# Shaping a nanobody against a phosphopantetheinyl transferase

The starting design was a 116-residue nanobody modelled against a 4'-phosphopantetheinyl transferase superfamily protein from Eubacteriales. Every structure here was computed, and every statement about binding rests on a prediction for the interface rather than a measurement.

Target sequence: MISQEIEHLIELNMESLKNYIDLNYALVDMGKIHEKLQISDSQYLSLLSEREVEYLEEFKIYKKKLQWLCGRYAVKKALFKYKIFKKSIVDLNSVDVLKGADSAPYIHQYPNINVSITHSFPYCIGVVSENNIGVDVEKIFKVENSLINFFFSDREKSILSKGTTLHERNVQAIKYWTRKEAISKFLRLGMNMDFKKLDTVDDELQIGDYKIKLFSFVYKDCCLSLALPCSESFK

Starting nanobody: QVQLVESGGGLVQPRGSLRLSCAASGFLADAILLSWYRQAPGKEREMVSTIRVETGGINYSDSVKGRFTISRDNAKNTVYLHMNSLKPEDTAVYYCNALSDTESPWGQGTQVTVSS

Predicted complex (target, then binder):
Amino acid sequence: MISQEIEHLIELNMESLKNYIDLNYALVDMGKIHEKLQISDSQYLSLLSEREVEYLEEFKIYKKKLQWLCGRYAVKKALFKYKIFKKSIVDLNSVDVLKGADSAPYIHQYPNINVSITHSFPYCIGVVSENNIGVDVEKIFKVENSLINFFFSDREKSILSKGTTLHERNVQAIKYWTRKEAISKFLRLGMNMDFKKLDTVDDELQIGDYKIKLFSFVYKDCCLSLALPCSESFK
Amino acid sequence: QVQLVESGGGLVQPRGSLRLSCAASGFLADAILLSWYRQAPGKEREMVSTIRVETGGINYSDSVKGRFTISRDNAKNTVYLHMNSLKPEDTAVYYCNALSDTESPWGQGTQVTVSS
């Protein structure tokens, strides 16, 4: 279950991003969906298209089934949130949120709308936009030095070595990690991106022809980062 | 509980090749990273290669880049490390690891020895 305080803060932060760039989002509590599925599964499973159900049936682990369902639900809520919120469940199951050959999610019926999905139990977030976007959420955990040495730039490692507590160091490491994952989703280069060469200390960076703005939010038990296009209208 | 078992190690001549396998008794779907580490005598354990599970992104340490290839077979719940152009400095015990936010199980390791 997501705490009411953290849920509220995520929603405030994500709503503020709508003023920065045209996007829509939805936060889904996978813990709440899990509980409802133990009582009755027909309410949420009817939200899936036939193609999405076919993927669901191929997963052998319940946790993967839950992640698939919640991810599709989050994208559909984000897509229909303010224009089609009152549409019937049948209308939602007419939309196919699938995985392409690059493992990136896409909406079959709306190929011009980009999608990013992230989950770290109980958090599930879907974001949609005509712009490139990437999102990543991660629960805060102990980050071993081997991971830091392998994935982080020299400047990021230097900042991490100056932390005053192990917890503060773990939070900062997870923040950098979520920034790197968000960038990889923004660029659709997840398989081939070398995280060690990617410096995420600054909130703005240039990769090839892309100017990227990073937004990061730290909550009590998780970090959330987004990679969005830079807006030249800000000073 | 996930158990990881490495196999495929052995004695090999320089410039030789080996394929390591890591079989999981449970599903690796919860992992954030699937990794190969190695530990040479008298040295600390070091990360060699990883797969970032959500995106499928693959990374290598500079010391093995271009010589080693990591892959996985989801149907067999197995991770592989193809090692080519082996050098005496690749001699180590190789370990498989699956990192999640709640646990980080390790295999028992498989010895790779590259003769001089």
């Amino acid at each position: 279950m997501i705490s009411q305080e953290i849920e509220h803060l995520i929603e405030l932060n994500m709503e503020s991003l709508k003023n920065y760039i045209d996007l829509n989002y939805a936060l889904v509590d996978m813990g709440k969906i899990h509980e409802k599925l133990q009582i009755s599964d027909s309410q949420y499973l009817s939200l899936l298209s036939e193609r999405e159900v076919e993927y669901l049936e191929e997963f052998k682990i319940y946790k993967k089934k839950l992640q698939w369902l919640c991810g599709r639900y989050a994208v559909k809520k984000a897509l229909f949130k303010y224009k089609i919120f009152k549409k019937s469940i049948v209308d939602l199951n007419s939309v196919d949120v699938l995985k392409g050959a690059d493992s990136a999610p896409y909406i079959h019926q709306y190929p011009n709308i980009n999608v990013s999905i992230t989950h770290s139990f109980p958090y599930c977030i879907g974001v949609v936009s005509e712009n490139n976007i990437g999102v990543d959420v991660e629960k805060i955990f102990k980050v071993e030095n081997s991971l830091i040495n392998f994935f982080f730039s020299d400047r990021e490692k230097s900042i991490l070595s100056k932390g005053t507590t192990l917890h503060e160091r773990n939070v900062q490491a997870i923040k950098y990690w979520t920034r790197k994952e968000a960038i990889s989703k923004f660029l659709r280069l997840g398989m081939n991106m070398d995280f060690k060469k990617l410096d995420t200390v600054d909130d703005e960076l240039q990769i090839g022809d892309y100017k990227i703005k990073l937004f990061s939010f730290v909550y009590k038990d998780c970090c959330l980062s987004l990679a969005l296009p830079c807006s030249e209208s800000f000073k | 509980q996930v158990q990881l078992v490495e196999s495929g190690g052995g004695l090999v001549q320089p410039r030789g090749s080996l394929r390591l396998s890591c079989a999981a008794s449970g599903f690796l779907a919860d992992a954030i990273l699937l990794s190969w580490y190695r530990q040479a005598p008298g040295k600390e354990r070091e990360m060699v290669s990883t797969i970032r599970v959500e995106t499928g992104g693959i990374n290598y340490s500079d010391s093995v880049k271009g010589r080693f290839t990591i892959s996985r077979d989801n149907a067999k719940n197995t991770v592989y490390l193809h090692m080519n152009s082996l050098k005496p400095e690749d001699t180590a015990v190789y370990y498989c690891n699956a990192l999640s936010d709640t646990e980080s199980p390790w295999g028992q390791g498989t010895q790779v020895t590259v003769s001089s």

Numbering runs sequentially along each chain, without an antibody numbering scheme. In CDR1, the binder's D30 formed a salt bridge with target K63, while I32 and L33 lay against a largely hydrophobic surface including target F141, L147, F151 and W177. Binder M47, T50 and N59 gathered around target F150. In CDR2, R52 paired with target E181 and E54 with target K185, while CDR3 rested on target F141.

Each round applied replacements to the best design so far, called the reference.

## Round 1: G57D

In this model, G57D appeared to leave binding no better or worse. The CDR2 glycine had only grazed target G190 and M191, whereas aspartate lay against target N192 and hydrogen-bonded to the M193 backbone. Binder R52 lost its own bonds to that loop, so gains and losses may have cancelled. The starting design remained the reference.

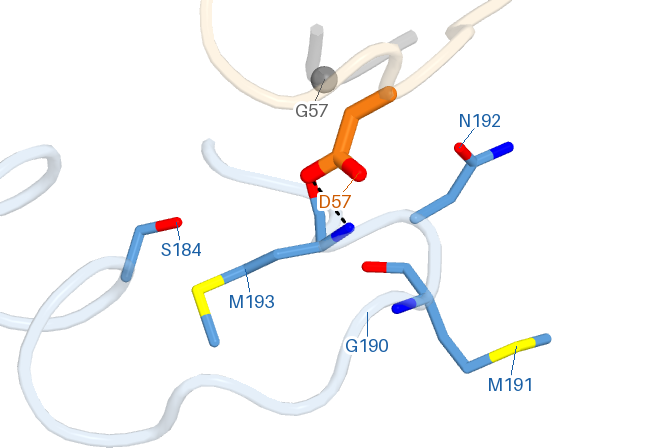
G57D beside target G190 to M193, with the old side chain gray, the new one orange and target residues blue. Here and below, any dashes link polar atoms that lie close in one sampled model; the description keeps to bonds found in a majority of the models.

## Round 2: I32K

I32K was a probable improvement in predicted binding. Isoleucine had touched target E138, F141 and W177; lysine gave up the aromatic contacts and formed a salt bridge with E138. A positive charge plausibly suited that carboxylate better than a hydrocarbon did. Binder M47 and S61 also gained contacts with target F151 and F150, respectively. This became the reference.

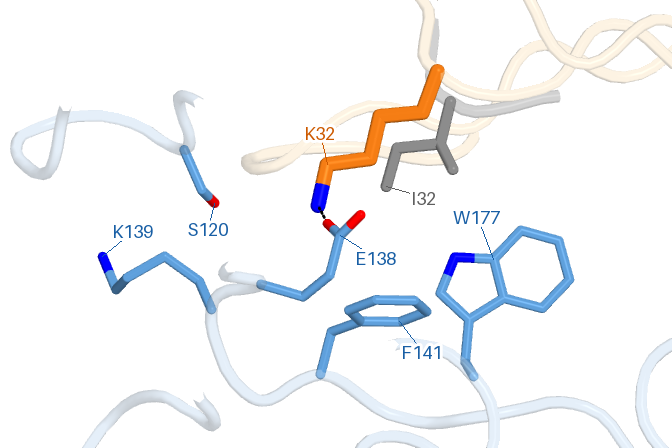
I32K near target E138, F141 and W177.

## Round 3: R52L+E54R

The model said R52L+E54R weakened the interface. Leucine kept contact with target W177 and F195 but could not reproduce arginine's salt bridge to target E181. The new R54 reached E181 instead, yet sat beside the positive target K185, formerly E54's partner. Either the lost arginine or the repulsion could have been responsible, and the pair was dropped.

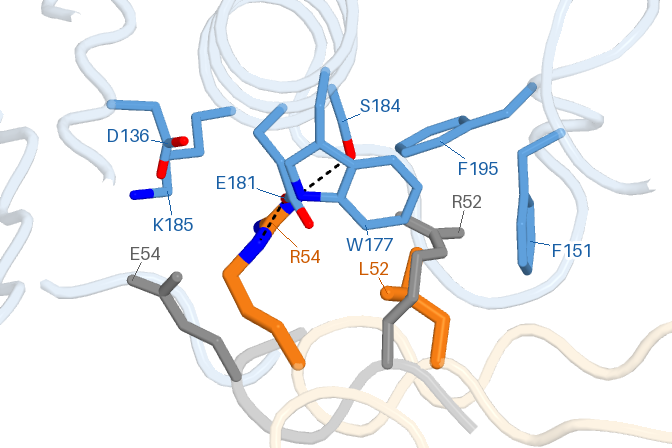
R52L+E54R near target W177, E181, K185 and F195.

## Round 4: L33F+I58G

L33F+I58G was predicted to lower affinity. Phenylalanine added target W177 to the leucine's contact with F151, but binder M47 lost its touch on F151. In CDR2, glycine gave up a faint contact with target M191. Crowding by the ring or a looser backbone might explain the result; neither replacement was kept.

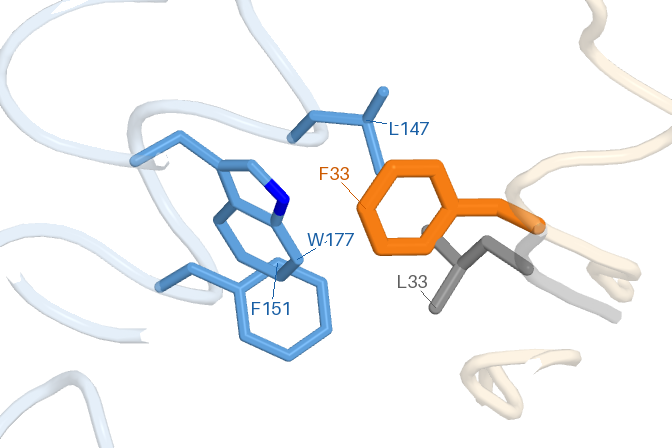
L33F beside target L147, F151 and W177.

## Round 5: T55S+I58T

In this model, T55S+I58T left binding about the same. Threonine 55 had skimmed the target surface, and serine settled against target G190. Binder position 58 brushed target M191 before and after. These side chains seemed peripheral, and the reference stood.

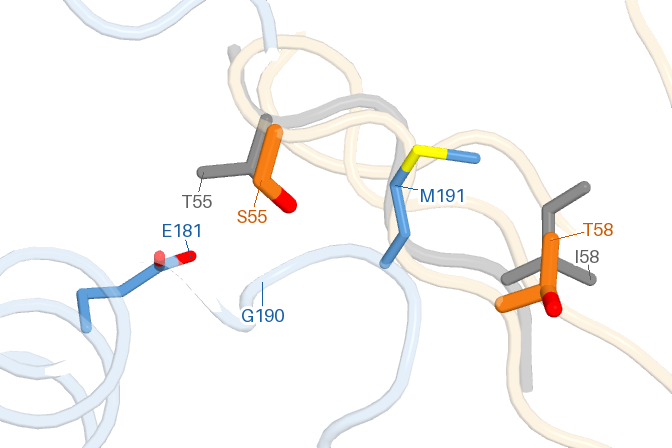
T55S+I58T near target E181, G190 and M191.

## Round 6: I58V

For predicted binding, I58V was probably a wash. Valine, one carbon shorter, still grazed target M191 and now M193 too, suggesting that the extra carbon had done little. It was not carried forward.

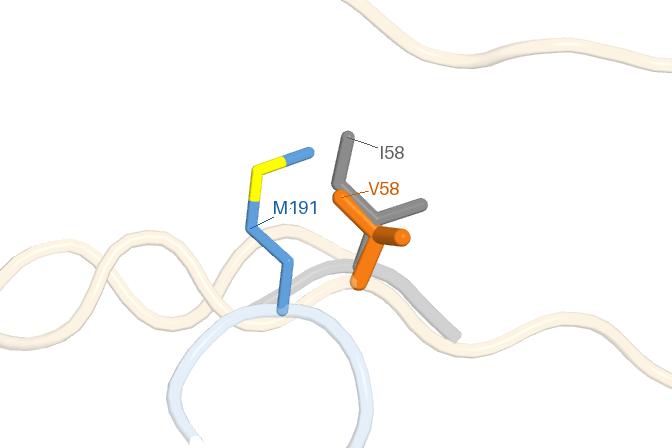
I58V beside target M191.

## Round 7: T50S+G57D

The model said T50S+G57D strengthened the interface. Serine eased away from target F150 and F151, which threonine had pressed against. D57 again met target N192 and the M193 backbone, and the binder's I58 backbone hydrogen-bonded to N192. Since G57D alone had been neutral on the starting design, the smaller residue 50 may have helped CDR2 settle, although I32K was now present too. Both replacements entered the reference.

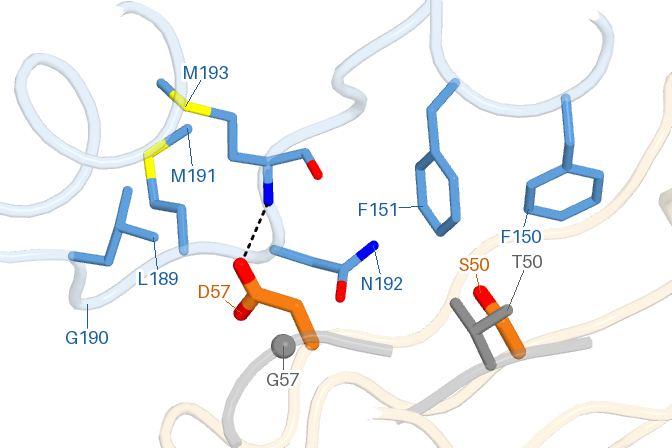
T50S+G57D with target F150, F151 and L189 to M193.

## Round 8: S50R+N59R

S50R+N59R was predicted to lower affinity sharply. Binder S50 and N59 had both bordered target F150, and with arginines there the model found no reliable placement for the nanobody. Long, charged side chains probably fitted this aromatic patch poorly. The pair was discarded.

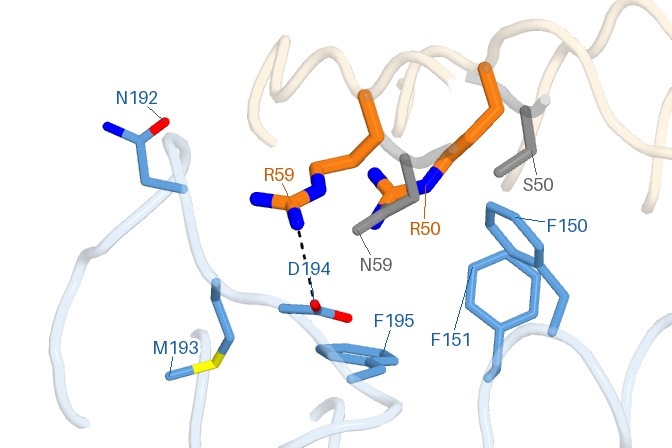
S50R+N59R near target F150, F151 and N192 to F195.

## Round 9: A29L+S50D

In this model, A29L+S50D appeared to leave binding far worse. The alanine had lightly touched target I61 and K64, but the variant's position was too uncertain to assign new contacts. Burying aspartate against target F150 and F151 could be costly, though the leucine may have contributed. Neither was retained.

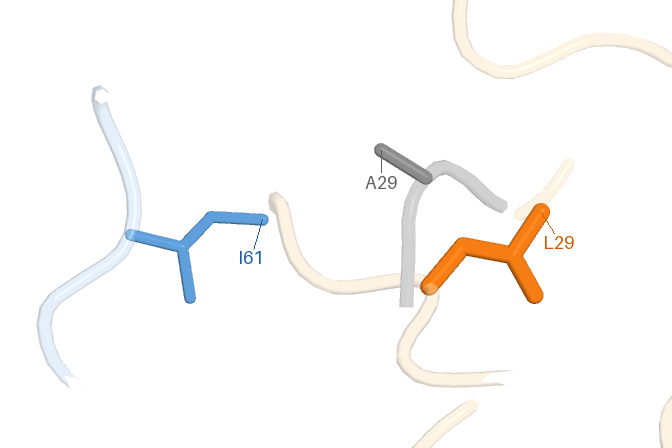
A29L beside target I61.

## Round 10: L99I

L99I made probably no difference to predicted binding. This CDR3 leucine had skimmed target L147, and its isomer skimmed both L147 and F141. So loose a hydrophobic contact apparently tolerated either shape. The reference was unchanged.

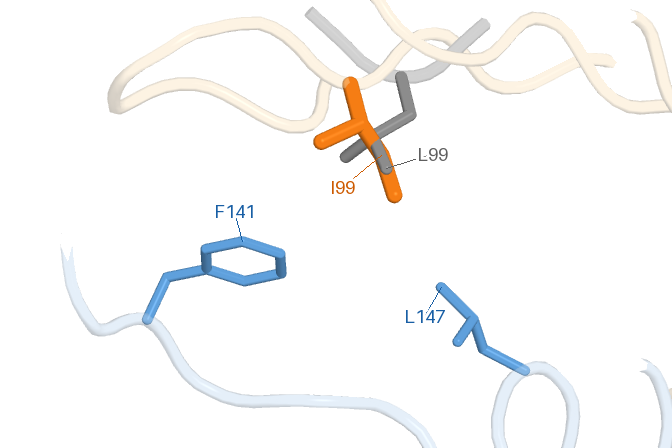
L99I near target F141 and L147.

## Round 11: S50I+R52Y

The model said S50I+R52Y greatly weakened the interface, and it could not place the binder with confidence. Isoleucine added bulk beside target F150 and F151, while tyrosine removed the charge that had paired with target E181. Either could have been damaging, and both were dropped.

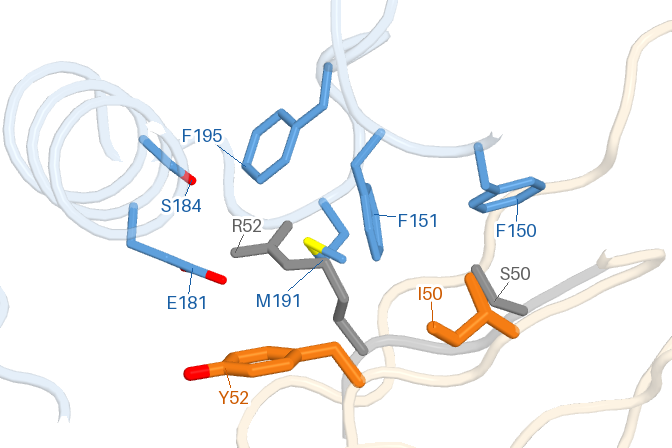
S50I+R52Y near target F150, F151, E181 and F195.

## Round 12: T55S+S104Q

T55S+S104Q was predicted to enhance affinity. Neither position, in CDR2 and CDR3 respectively, touched the target consistently before or after, so direct contacts did not explain the gain. Elsewhere, binder R52 and D101 regained hydrogen bonds to the backbone of target M193 and F121, respectively, while D101 lost a salt bridge to target K63. The loops may have shifted subtly. The pair joined the reference.

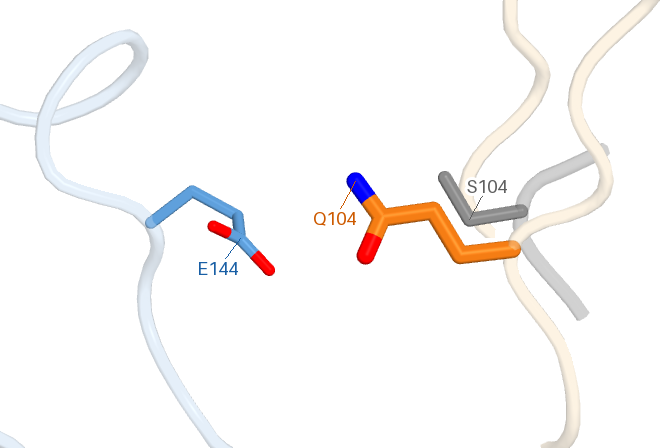
S104Q near target E144.

## Round 13: D57F+T102S

In this model, D57F+T102S appeared to make binding worse. Phenylalanine lay against target L189 and M193 but lost aspartate's hydrogen bond to the M193 backbone. In CDR3, serine lost a faint contact with target K63. Hydrophobic contact may have been a poor exchange for the polar bond, though the replacements were not separated. The reference stood.

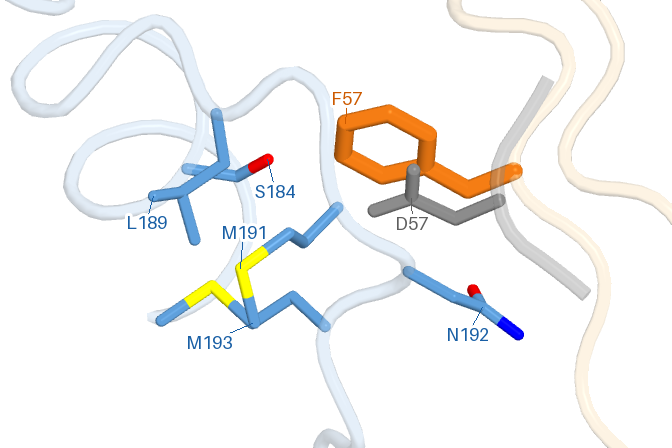
D57F beside target L189, N192 and M193.

## Round 14: A29E+D101H

A29E+D101H was a probable wash for predicted affinity. Binder position 29 kept its hydrogen bond to target K64, made through backbone. Histidine lost D101's bonds to target S120 and F121 but also removed a negative charge near target E138, perhaps an even trade. Neither was adopted.

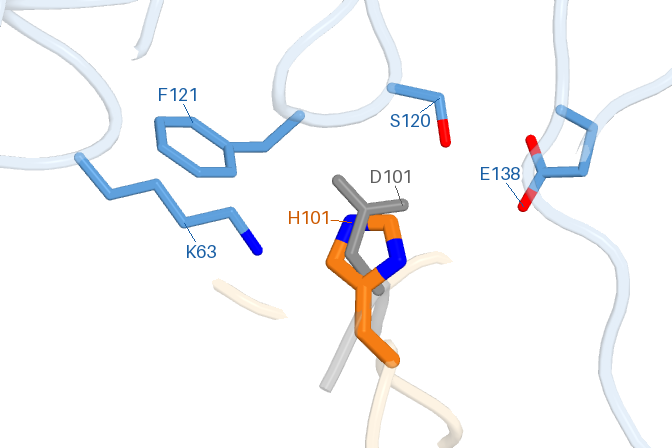
D101H near target K63, S120, F121 and E138.

## Round 15: D30E

The model said D30E left the interface about as strong. The longer glutamate touched target I61 and K63 but lost the salt bridge to K63, suggesting that this bridge was dispensable or its loss was offset. Aspartate stayed.

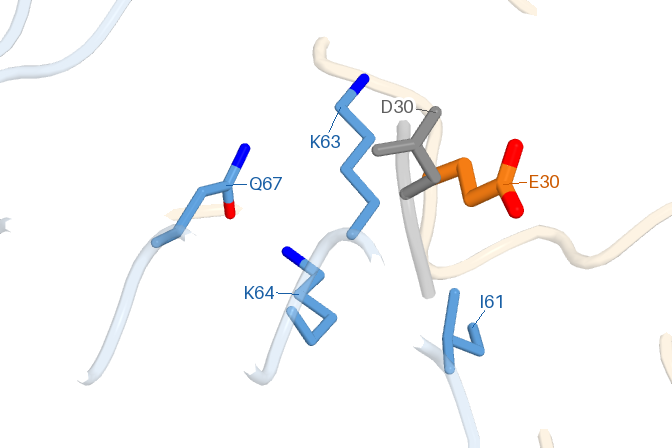
D30E near target I61, K63 and K64.

## Round 16: R52L+D57W

R52L+D57W was predicted to lower affinity. Tryptophan spread across target S184, M191 to M193, and F195, hydrogen-bonding to the M191 backbone. However, leucine again forfeited the salt bridge to target E181, and binder positions 52, 57 and 59 all lost hydrogen bonds to the target M193 backbone. Broader contact apparently could not replace that network, and the pair was rejected.

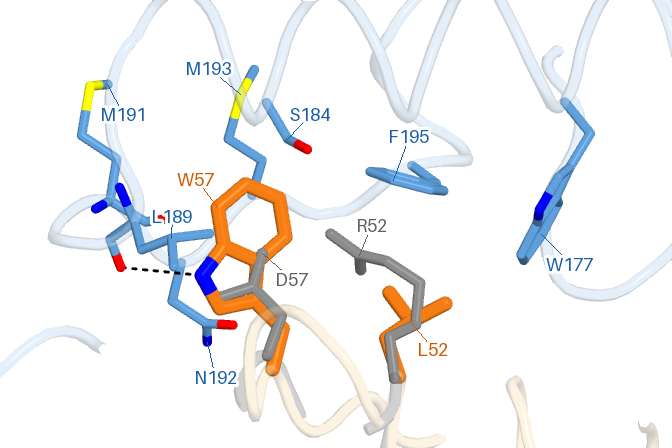
R52L+D57W near target W177, M191 to M193, and F195.

## Round 17: S50Y+D57R

In this model, S50Y+D57R appeared to leave binding far worse. Tyrosine touched target F151 as well as F150, while R57 exchanged target N192 and M193 for a hydrogen bond to S184. Binder R52 lost its hold on target W177 and M193, suggesting that the larger side chains displaced CDR2. Neither was kept.

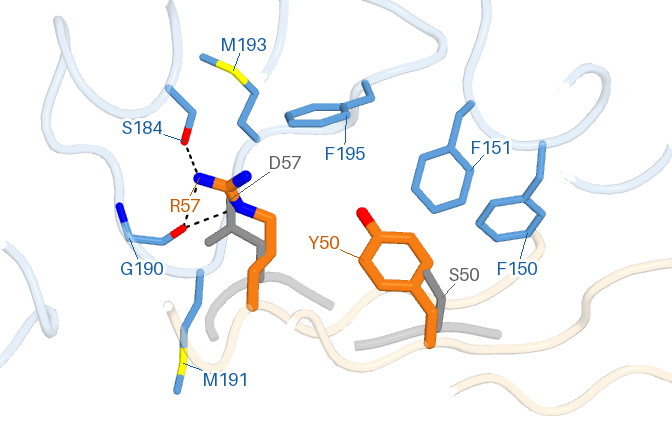
S50Y+D57R near target F150, F151, S184 and M193.

## The final design

The best design came from round 12 and carried I32K+T50S+T55S+G57D+S104Q. Its predicted binding was far better than the start's, with a confidently modelled interface.

Final nanobody: QVQLVESGGGLVQPRGSLRLSCAASGFLADAKLLSWYRQAPGKEREMVSSIRVESGDINYSDSVKGRFTISRDNAKNTVYLHMNSLKPEDTAVYYCNALSDTEQPWGQGTQVTVSS

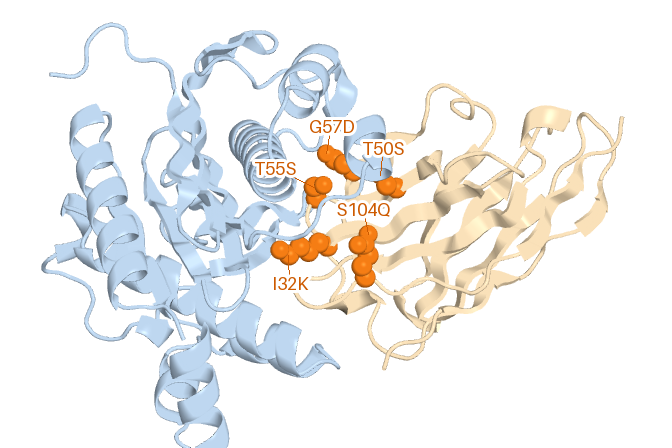
The final complex, with the target pale blue, the binder pale orange and side chains differing from the start as orange spheres.

## What this target wants

The predictions favored a lysine at binder position 32, facing target E138, the only gain traced to a single replacement. They also favored keeping R52, paired with target E181 and lying against W177 and F195. Binder D57 and N59 joined R52 in hydrogen-bonding to the target M193 backbone, and variants with large residues at 57 fared worse.

Around target F150 and F151, the preferred arrangement was hydrophobic contact from binder L33 and M47 with a small, neutral residue at 50. Every variant with a bulky or charged residue there was predicted to bind far worse, although each carried a second replacement. Binder positions 30, 58 and 99 tolerated conservative changes. Overall, the predictions favored matched charges and backbone hydrogen bonds, and argued against removing R52 or crowding CDR2 simply to touch more of the target.